Engineer: Here are the two sequences, each numbered from one straight along the chain.
The target, a KTSC domain-containing protein from Bacillota, possibly one domain of a longer protein: MSLTRITWEEFDTFEKIESPKGYDFRTHEGKYYTFGEFGVASVRRIFEINPSDFNEYLLGRRTASEIDFKAETNRWPPTEEEKKASEKRFIEESPTSLSDLPETRDLFTKEELEKLIPIAEQMWIDWRGKLPDDYVSPLK
The starting binder, a nanobody: EVKLVESGGGLVQPGGSLRLSCAASGSYFRNYIMGWYRQTPGKQRDLVADISRGGLTFYGDSVKGRFTISRDNTKNTVYLQMNSLKPEDTAVYYCYGALRLPDEYWGQGTQVTVSS

Predicted structure:
Amino acid sequence: MSLTRITWEEFDTFEKIESPKGYDFRTHEGKYYTFGEFGVASVRRIFEINPSDFNEYLLGRRTASEIDFKAETNRWPPTEEEKKASEKRFIEESPTSLSDLPETRDLFTKEELEKLIPIAEQMWIDWRGKLPDDYVSPLK
Amino acid sequence: EVKLVESGGGLVQPGGSLRLSCAASGSYFRNYIMGWYRQTPGKQRDLVADISRGGLTFYGDSVKGRFTISRDNTKNTVYLQMNSLKPEDTAVYYCYGALRLPDEYWGQGTQVTVSS
Repeated sequence: MSLTRITWEEFDTFEKIESPKGYDFRTHEGKYYTFGEFGVASVRRIFEINPSDFNEYLLGRRTASEIDFKAETNRWPPTEEEKKASEKRFIEESPTSLSDLPETRDLFTKEELEKLIPIAEQMWIDWRGKLPDDYVSPLK
Repeated sequence: EVKLVESGGGLVQPGGSLRLSCAASGSYFRNYIMGWYRQTPGKQRDLVADISRGGLTFYGDSVKGRFTISRDNTKNTVYLQMNSLKPEDTAVYYCYGALRLPDEYWGQGTQVTVSS
């Protein structure tokens, strides 16, 4: 799944495959193609789509957006569960946001917060010698 | 990574006021603890004020009650309102940001001079 040597003139001649607005899937000689934009200048590039991946689109198991992402990056987009797990791990490694930003606490159980909030408090104390002036513990 | 640019420094008489601004560029401004240090020549940097992601504040003893830190996440900007300025407040004021303690990113500084 990668950039190709296909010219835009060639791409424009390939057979169109039905796709949502904003997407342009093509087929030619048993292969599948799309395009994406890269960089601050949004330069367009043509990508070959892995046929197994495109079959998932045709079967309705993957969206056009997911196909484009996979063709450009050679990875499927992270699921919402994977995104939350990554955020949770980041906070566990540096938990100071749990002490001062309530919405971060939603990723954790009460038992986890009881362990992590004191760590966050100690990190503030290590850094500044004391907790913030208007601090109120979330655990009270 | 964040890039920080301070502004608003200058010359002011004792008892006067200034407002410093620090514009941040880069992603994730709302996730940074932000603040201000100051430094006079030949001395260590003093913490002036911190503001956490959620708005909790810390002030150095010498400025508490006179200075107010605030942030505007829609403009990616932190402010320091300095009132009742004294000659000992003369310093270069540096904005900083911290995403992951204890690592800090620093601006270039802005000069504040309090003199009659």
What does the target offer at this site?

Analyst: It offers a mixed surface of helices and loops. The target's F90, W124 and W127 are aromatic, its E93, D100 and D133 are acidic, and its R128 and K130 are basic. The starting binder meets it with all three CDRs and some framework. D50 and E104 pair with the target's R128, R100 pairs with its E93, and I33 sits against its two tryptophans. One caution: every statement here about binding comes from predicted structures, and nothing has been measured.

Engineer: The first step is a double mutation, G54→T/L101→H. One residue is in CDR2, the other in CDR3. How does it fare?

Analyst: It scores below the incumbent, which is still the starting design. G54 sits lightly against the target's D100 and L101, while the binder's own L101 packs against the target's T96 and W127. The model finds no settled placement for the variant, so its new contacts are unknown. Histidine is more polar than leucine, which probably suits that greasy contact less, but the pair can't be separated.

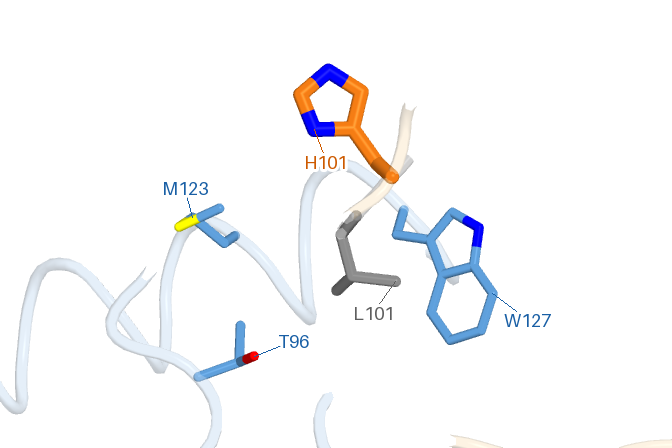
Close-up of L101→H laid onto the earlier design's pose, with the old side chain gray, the new one orange, and the target's T96, M123 and W127 blue. Only one of the repeated predictions is pictured each time, with dashes for its possible hydrogen bonds; the discussion ignores those that don't recur across predictions.

Engineer: Next is F58→Q/A98→M. This trades an aromatic for a polar amide in CDR2 and lengthens a small side chain in CDR3.

Analyst: Predicted binding is weaker, and the incumbent stays. F58 lies over the target's R128 and K130, and A98 only grazes its W127. Again no reliable pose emerges. Glutamine gives up the broad greasy surface of phenylalanine, a plausible cost, though methionine may share the blame.

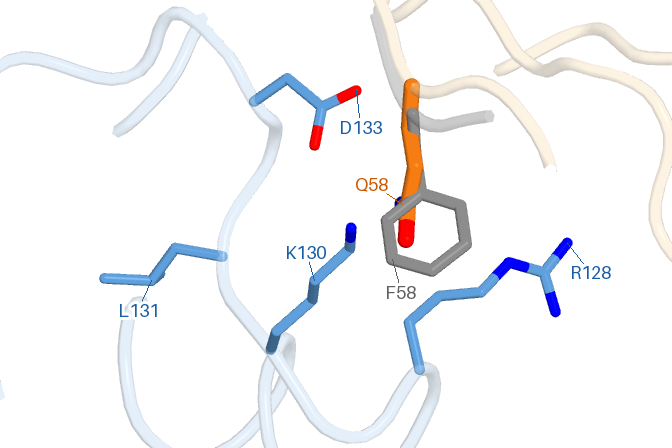
Close-up of F58→Q with the target's R128, K130, L131 and D133.

Engineer: Now two CDR2 positions together: D50→A/L56→R. One charge goes and another arrives.

Analyst: This pair also scores below the incumbent. D50 forms a salt bridge with the target's R128 and packs on its W127. L56 nestles among the target's D100, P132, D134 and Y135. The variant has no dependable pose, but alanine can't form that salt bridge, which likely hurts. What arginine does at 56 stays unresolved.

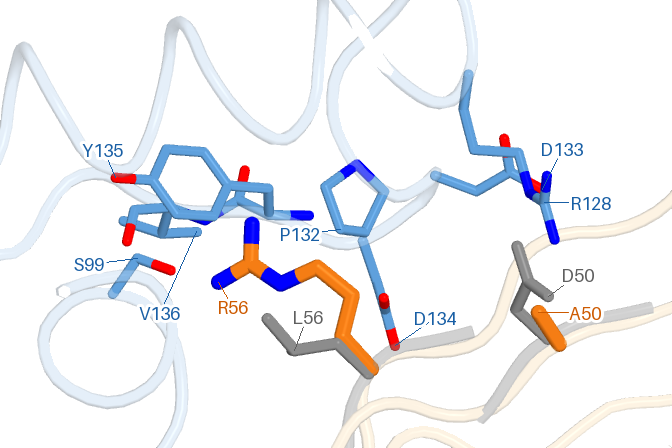
Close-up of D50→A/L56→R laid onto the earlier design's pose, with the target's S99, R128, P132, D133, D134, Y135 and V136.

Engineer: G54 comes up again, this time alone: G54→I.

Analyst: Predicted binding is weaker than the incumbent's. Glycine has no side chain and sits close to the target's D100 and L101. Isoleucine adds a bulky one, and the model loses its confident placement. Crowding is the likeliest reading, and here no second mutation confuses the picture.

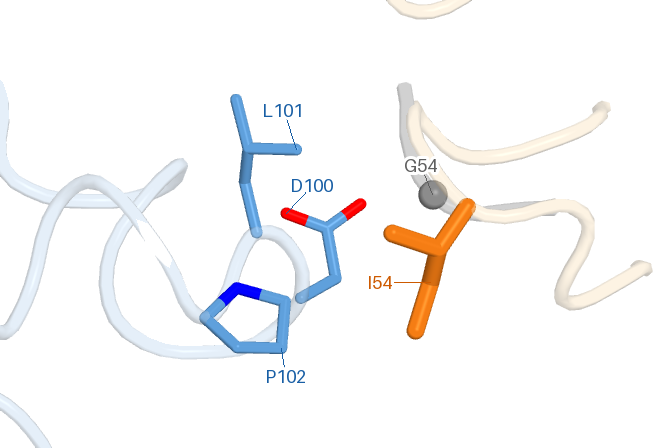
Close-up of G54→I with the target's D100, L101 and P102.

Engineer: In CDR1, I33→F puts an aromatic where an aliphatic was. What happens?

Analyst: It falls below the incumbent. I33 packs on the target's W124 and W127, so another greasy residue might seem welcome there. Yet the variant gets no trustworthy pose. Phenylalanine is larger, and the space may not accommodate it.

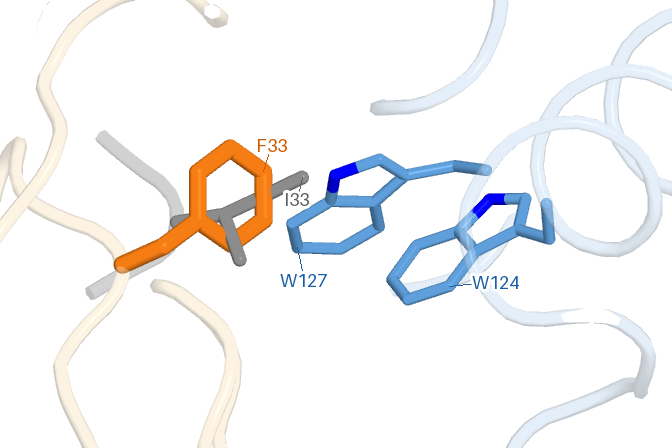
Close-up of I33→F with the target's W124 and W127.

Engineer: Back in CDR2, T57→Q swaps one polar residue for a longer one.

Analyst: The variant scores below the incumbent. T57 works through its backbone, which hydrogen-bonds to the target's D133 and D134. Glutamine has the same backbone, so the contacts alone don't explain the loss, and without a clear pose the cause stays open.

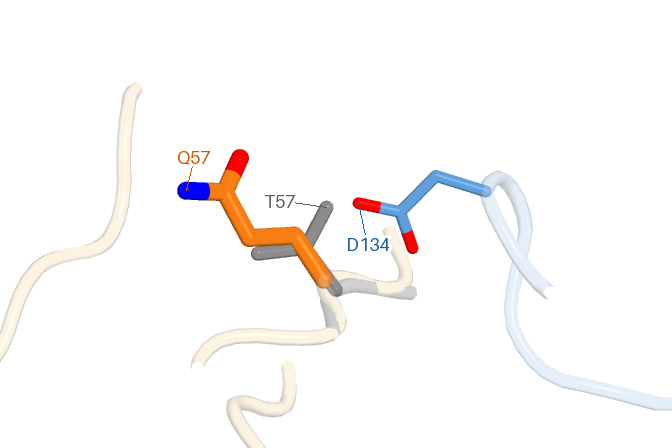
Close-up of T57→Q laid onto the earlier design's pose, with the target's D134.

Engineer: S52→D/R100→H comes next, touching CDR2 and CDR3.

Analyst: Predicted binding is weaker, so nothing is carried forward. S52 hydrogen-bonds to the target's D100 and also packs on its W124. R100 packs on the target's F90 and forms a salt bridge with its E93. No firm pose replaces these. Aspartate would bring a negative charge towards the acidic D100, and histidine is a weaker positive partner for E93. Either could matter.

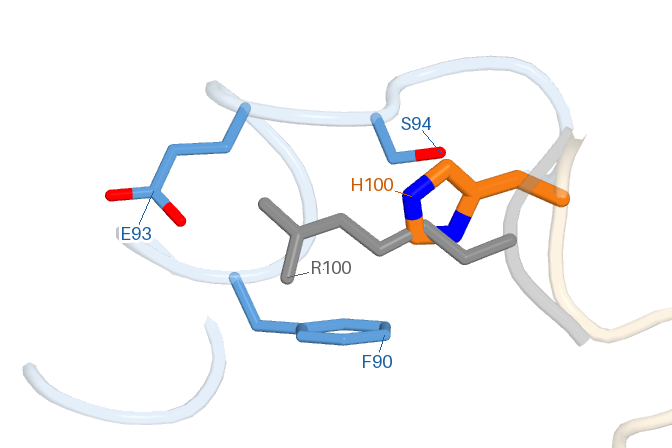
Close-up of R100→H laid onto the earlier design's pose, with the target's F90, E93 and S94.

Engineer: The same two positions change differently in S52→R/R100→Y. Now 52 gains a positive charge and 100 loses one.

Analyst: That too scores below the incumbent, with no confident placement. Arginine at 52 has the opposite charge to the target's D100, so repulsion there can't be the explanation this time. Both pairs do weaken or remove the positive charge facing the target's E93, which makes that loss a reasonable suspect, though not a proven one.

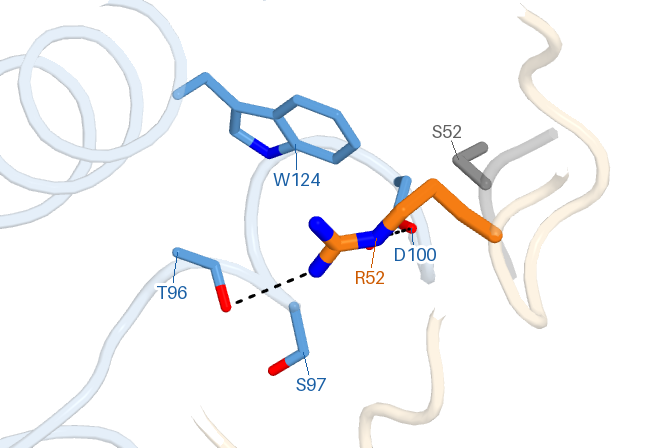
Close-up of S52→R with the target's T96, S97, D100 and W124.

Engineer: Y59→F removes a single hydroxyl in CDR2. Does it matter?

Analyst: Hardly: it scores level with the incumbent, which is kept. Residue 59 hydrogen-bonds to the target's D133 through its backbone, before and after. The hydroxyl makes no listed contact, so losing it probably costs little.

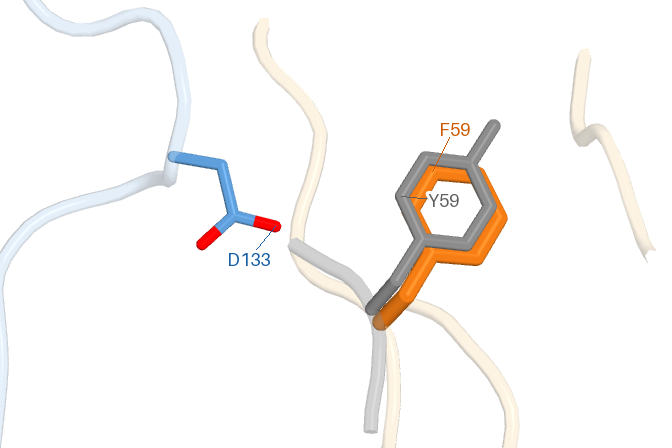
Close-up of Y59→F with the target's D133.

Engineer: Then S52→L/L56→E, one greasy residue arriving as another leaves.

Analyst: Predicted binding is weaker again. Glutamate at 56 would replace a greasy contact with the target's P132 and Y135, and would put a negative charge near its acidic D100 and D134. That is a likely problem, but leucine at 52 also changes the S52 contact with D100, and the model offers no settled pose to judge by.

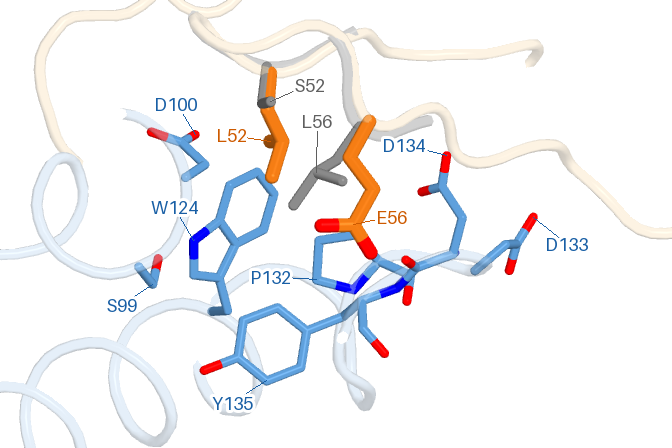
Close-up of S52→L/L56→E laid onto the earlier design's pose, with the target's S99, D100, W124, P132, D133, D134 and Y135.

Engineer: F58→I/L101→V revisits two positions, keeping both greasy but making them smaller.

Analyst: This one scores far above the incumbent and replaces it, so I58 and V101 are carried forward. I58 keeps its contacts with the target's R128 and K130 and adds W124 and P132. V101 holds on to T96 and W127. Nearby, the backbone of G54 now hydrogen-bonds with the target's D100, while the S52 bond to D100 and the Y59 backbone bond to D133 disappear. A compact greasy residue at 58 seems to suit this patch, but the two mutations are never tested apart.

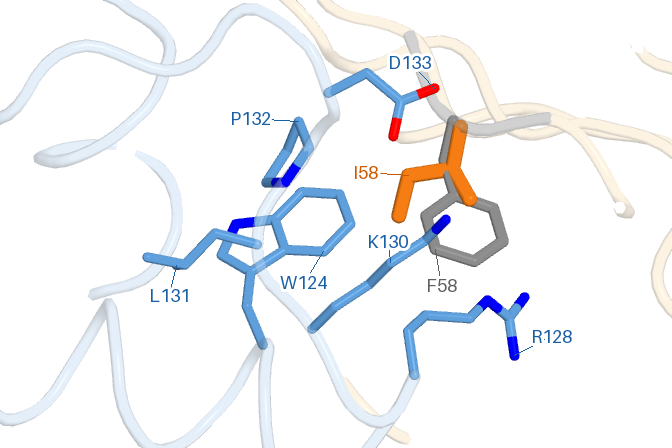
Close-up of F58→I with the target's W124, R128, K130, L131, P132 and D133.

Engineer: On that new incumbent, R30→K/R53→L changes CDR1 and CDR2.

Analyst: The result is below the incumbent. Residue 30 has no steady target contact either way. R53 has a salt bridge with the target's D100, a hydrogen bond to T96 and packing on S97 and L101; leucine keeps only the L101 contact. S52 regains its bond to D100, but G54 loses its own. Losing the positive charge beside D100 is the probable cost.

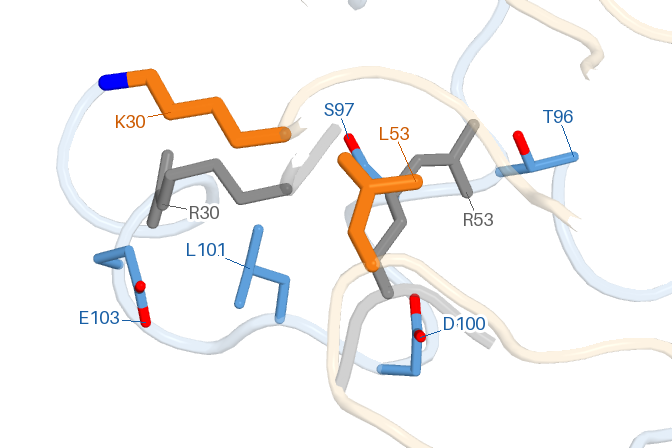
Close-up of R30→K/R53→L with the target's T96, S97, D100, L101 and E103.

Engineer: S52→L returns with a new partner, E104→V in CDR3.

Analyst: Predicted binding is weaker. L52 packs on the target's D100 and W124, as serine does, and adds P132. E104, however, gives up its salt bridge with the target's R128 and its hydrogen bond to W127, and valine makes only a slight contact there. New backbone bonds from R53 and Y59 don't rescue the score. The missing charge at 104 is the likelier cause, though the pair leaves room for doubt.

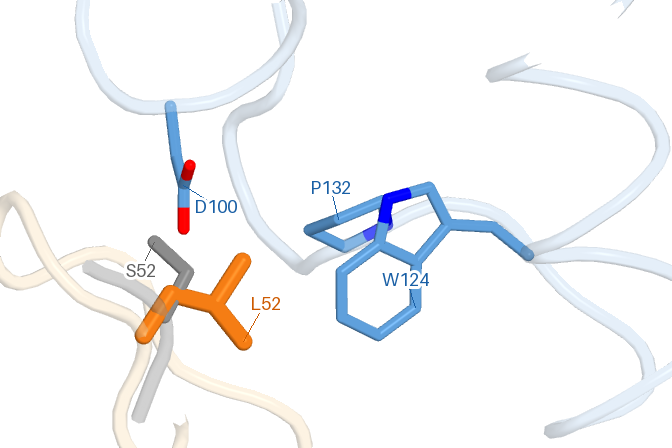
Close-up of S52→L with the target's D100, W124 and P132.

Engineer: F29→R places a charge in CDR1, where phenylalanine has no steady target contact.

Analyst: It scores above the incumbent and becomes the new one. R29 forms a salt bridge with the target's E87 and packs on its F90. Neighbouring Y32 gains a hydrogen bond to the backbone of T96 and packs on T96 and S97. Some packing by D50 and S52 is lost. This mutation stands alone, so the gain is its own, and the new pairing of opposite charges is the natural explanation.

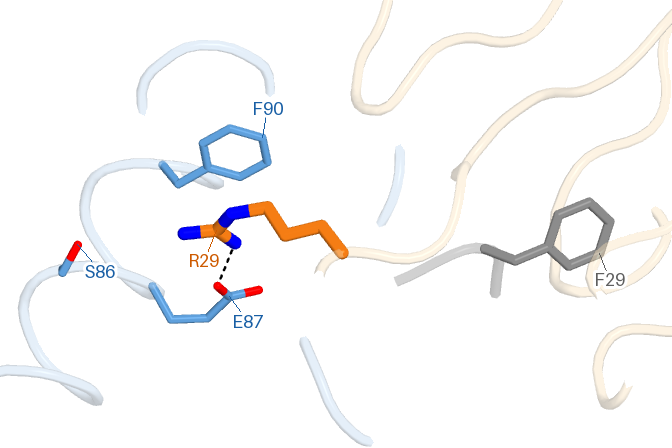
Close-up of F29→R, the old binder laid onto the new pose, with the target's S86, E87 and F90.

Engineer: And D50→G, alone, on that design?

Analyst: It drops below the incumbent. Glycine loses the salt bridge with the target's R128 and the packing on W127, and makes no steady contact of its own. I58 also slips off W124 and P132, and R100 loses a hydrogen bond to the backbone of F90. Removing the negative charge opposite R128 is the simplest reason.

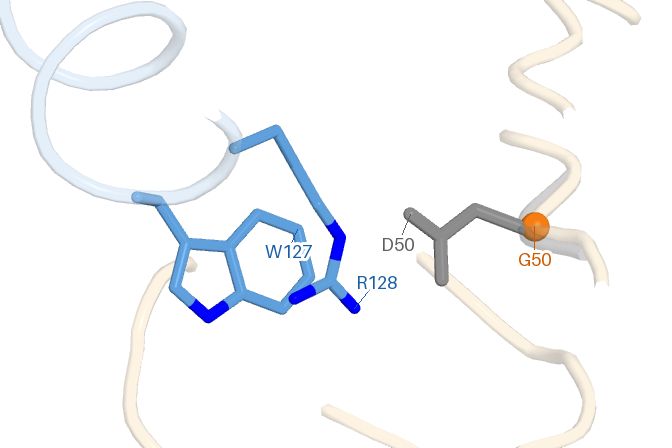
Close-up of D50→G with the target's W127 and R128.

Engineer: So which design finishes on top?

Analyst: The one carrying F29→R, F58→I and L101→V. It scores far above the start, with moderate confidence in its modelled interface.
The final binder: EVKLVESGGGLVQPGGSLRLSCAASGSYRRNYIMGWYRQTPGKQRDLVADISRGGLTIYGDSVKGRFTISRDNTKNTVYLQMNSLKPEDTAVYYCYGALRVPDEYWGQGTQVTVSS

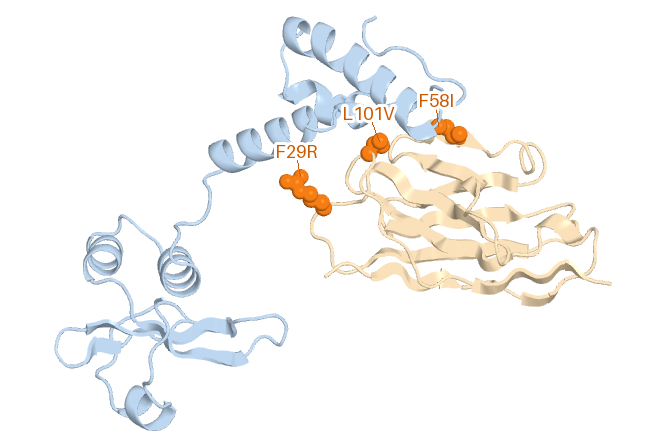
The whole final complex, with the target pale blue, the binder pale orange, and the side chains that differ from the start shown as orange spheres.

Engineer: What does this target want from a binder?

Analyst: The predictions favor negative side chains facing the target's R128. D50 is the firmer case, since losing it alone weakens the design; E104 was only changed alongside S52. They favor positive charge near the acidic helix residues: R29 for E87, on its own evidence, and R100 for E93, with less certainty because both replacements came in pairs.

Between the charges, they favor greasy residues of the right size. Isoleucine at 33 does better than phenylalanine. Isoleucine at 58 and valine at 101 succeed together, while the polar replacements at those positions appear only in weaker pairs. Leucine at 56 looks worth keeping, since both charged replacements sit in weaker pairs.

Close to the target's D100, glycine at 54 is best left small. Serine at 52 is safest unchanged, though no step tests it alone. R53 is less clear: its loss accompanies a weaker score, yet in the final model it touches only the target's L101. T57 is best kept, for reasons the contacts don't show, while position 59 tolerates tyrosine or phenylalanine.

What to avoid, then, is bulk at 33 or 54, and the loss of charge at 50.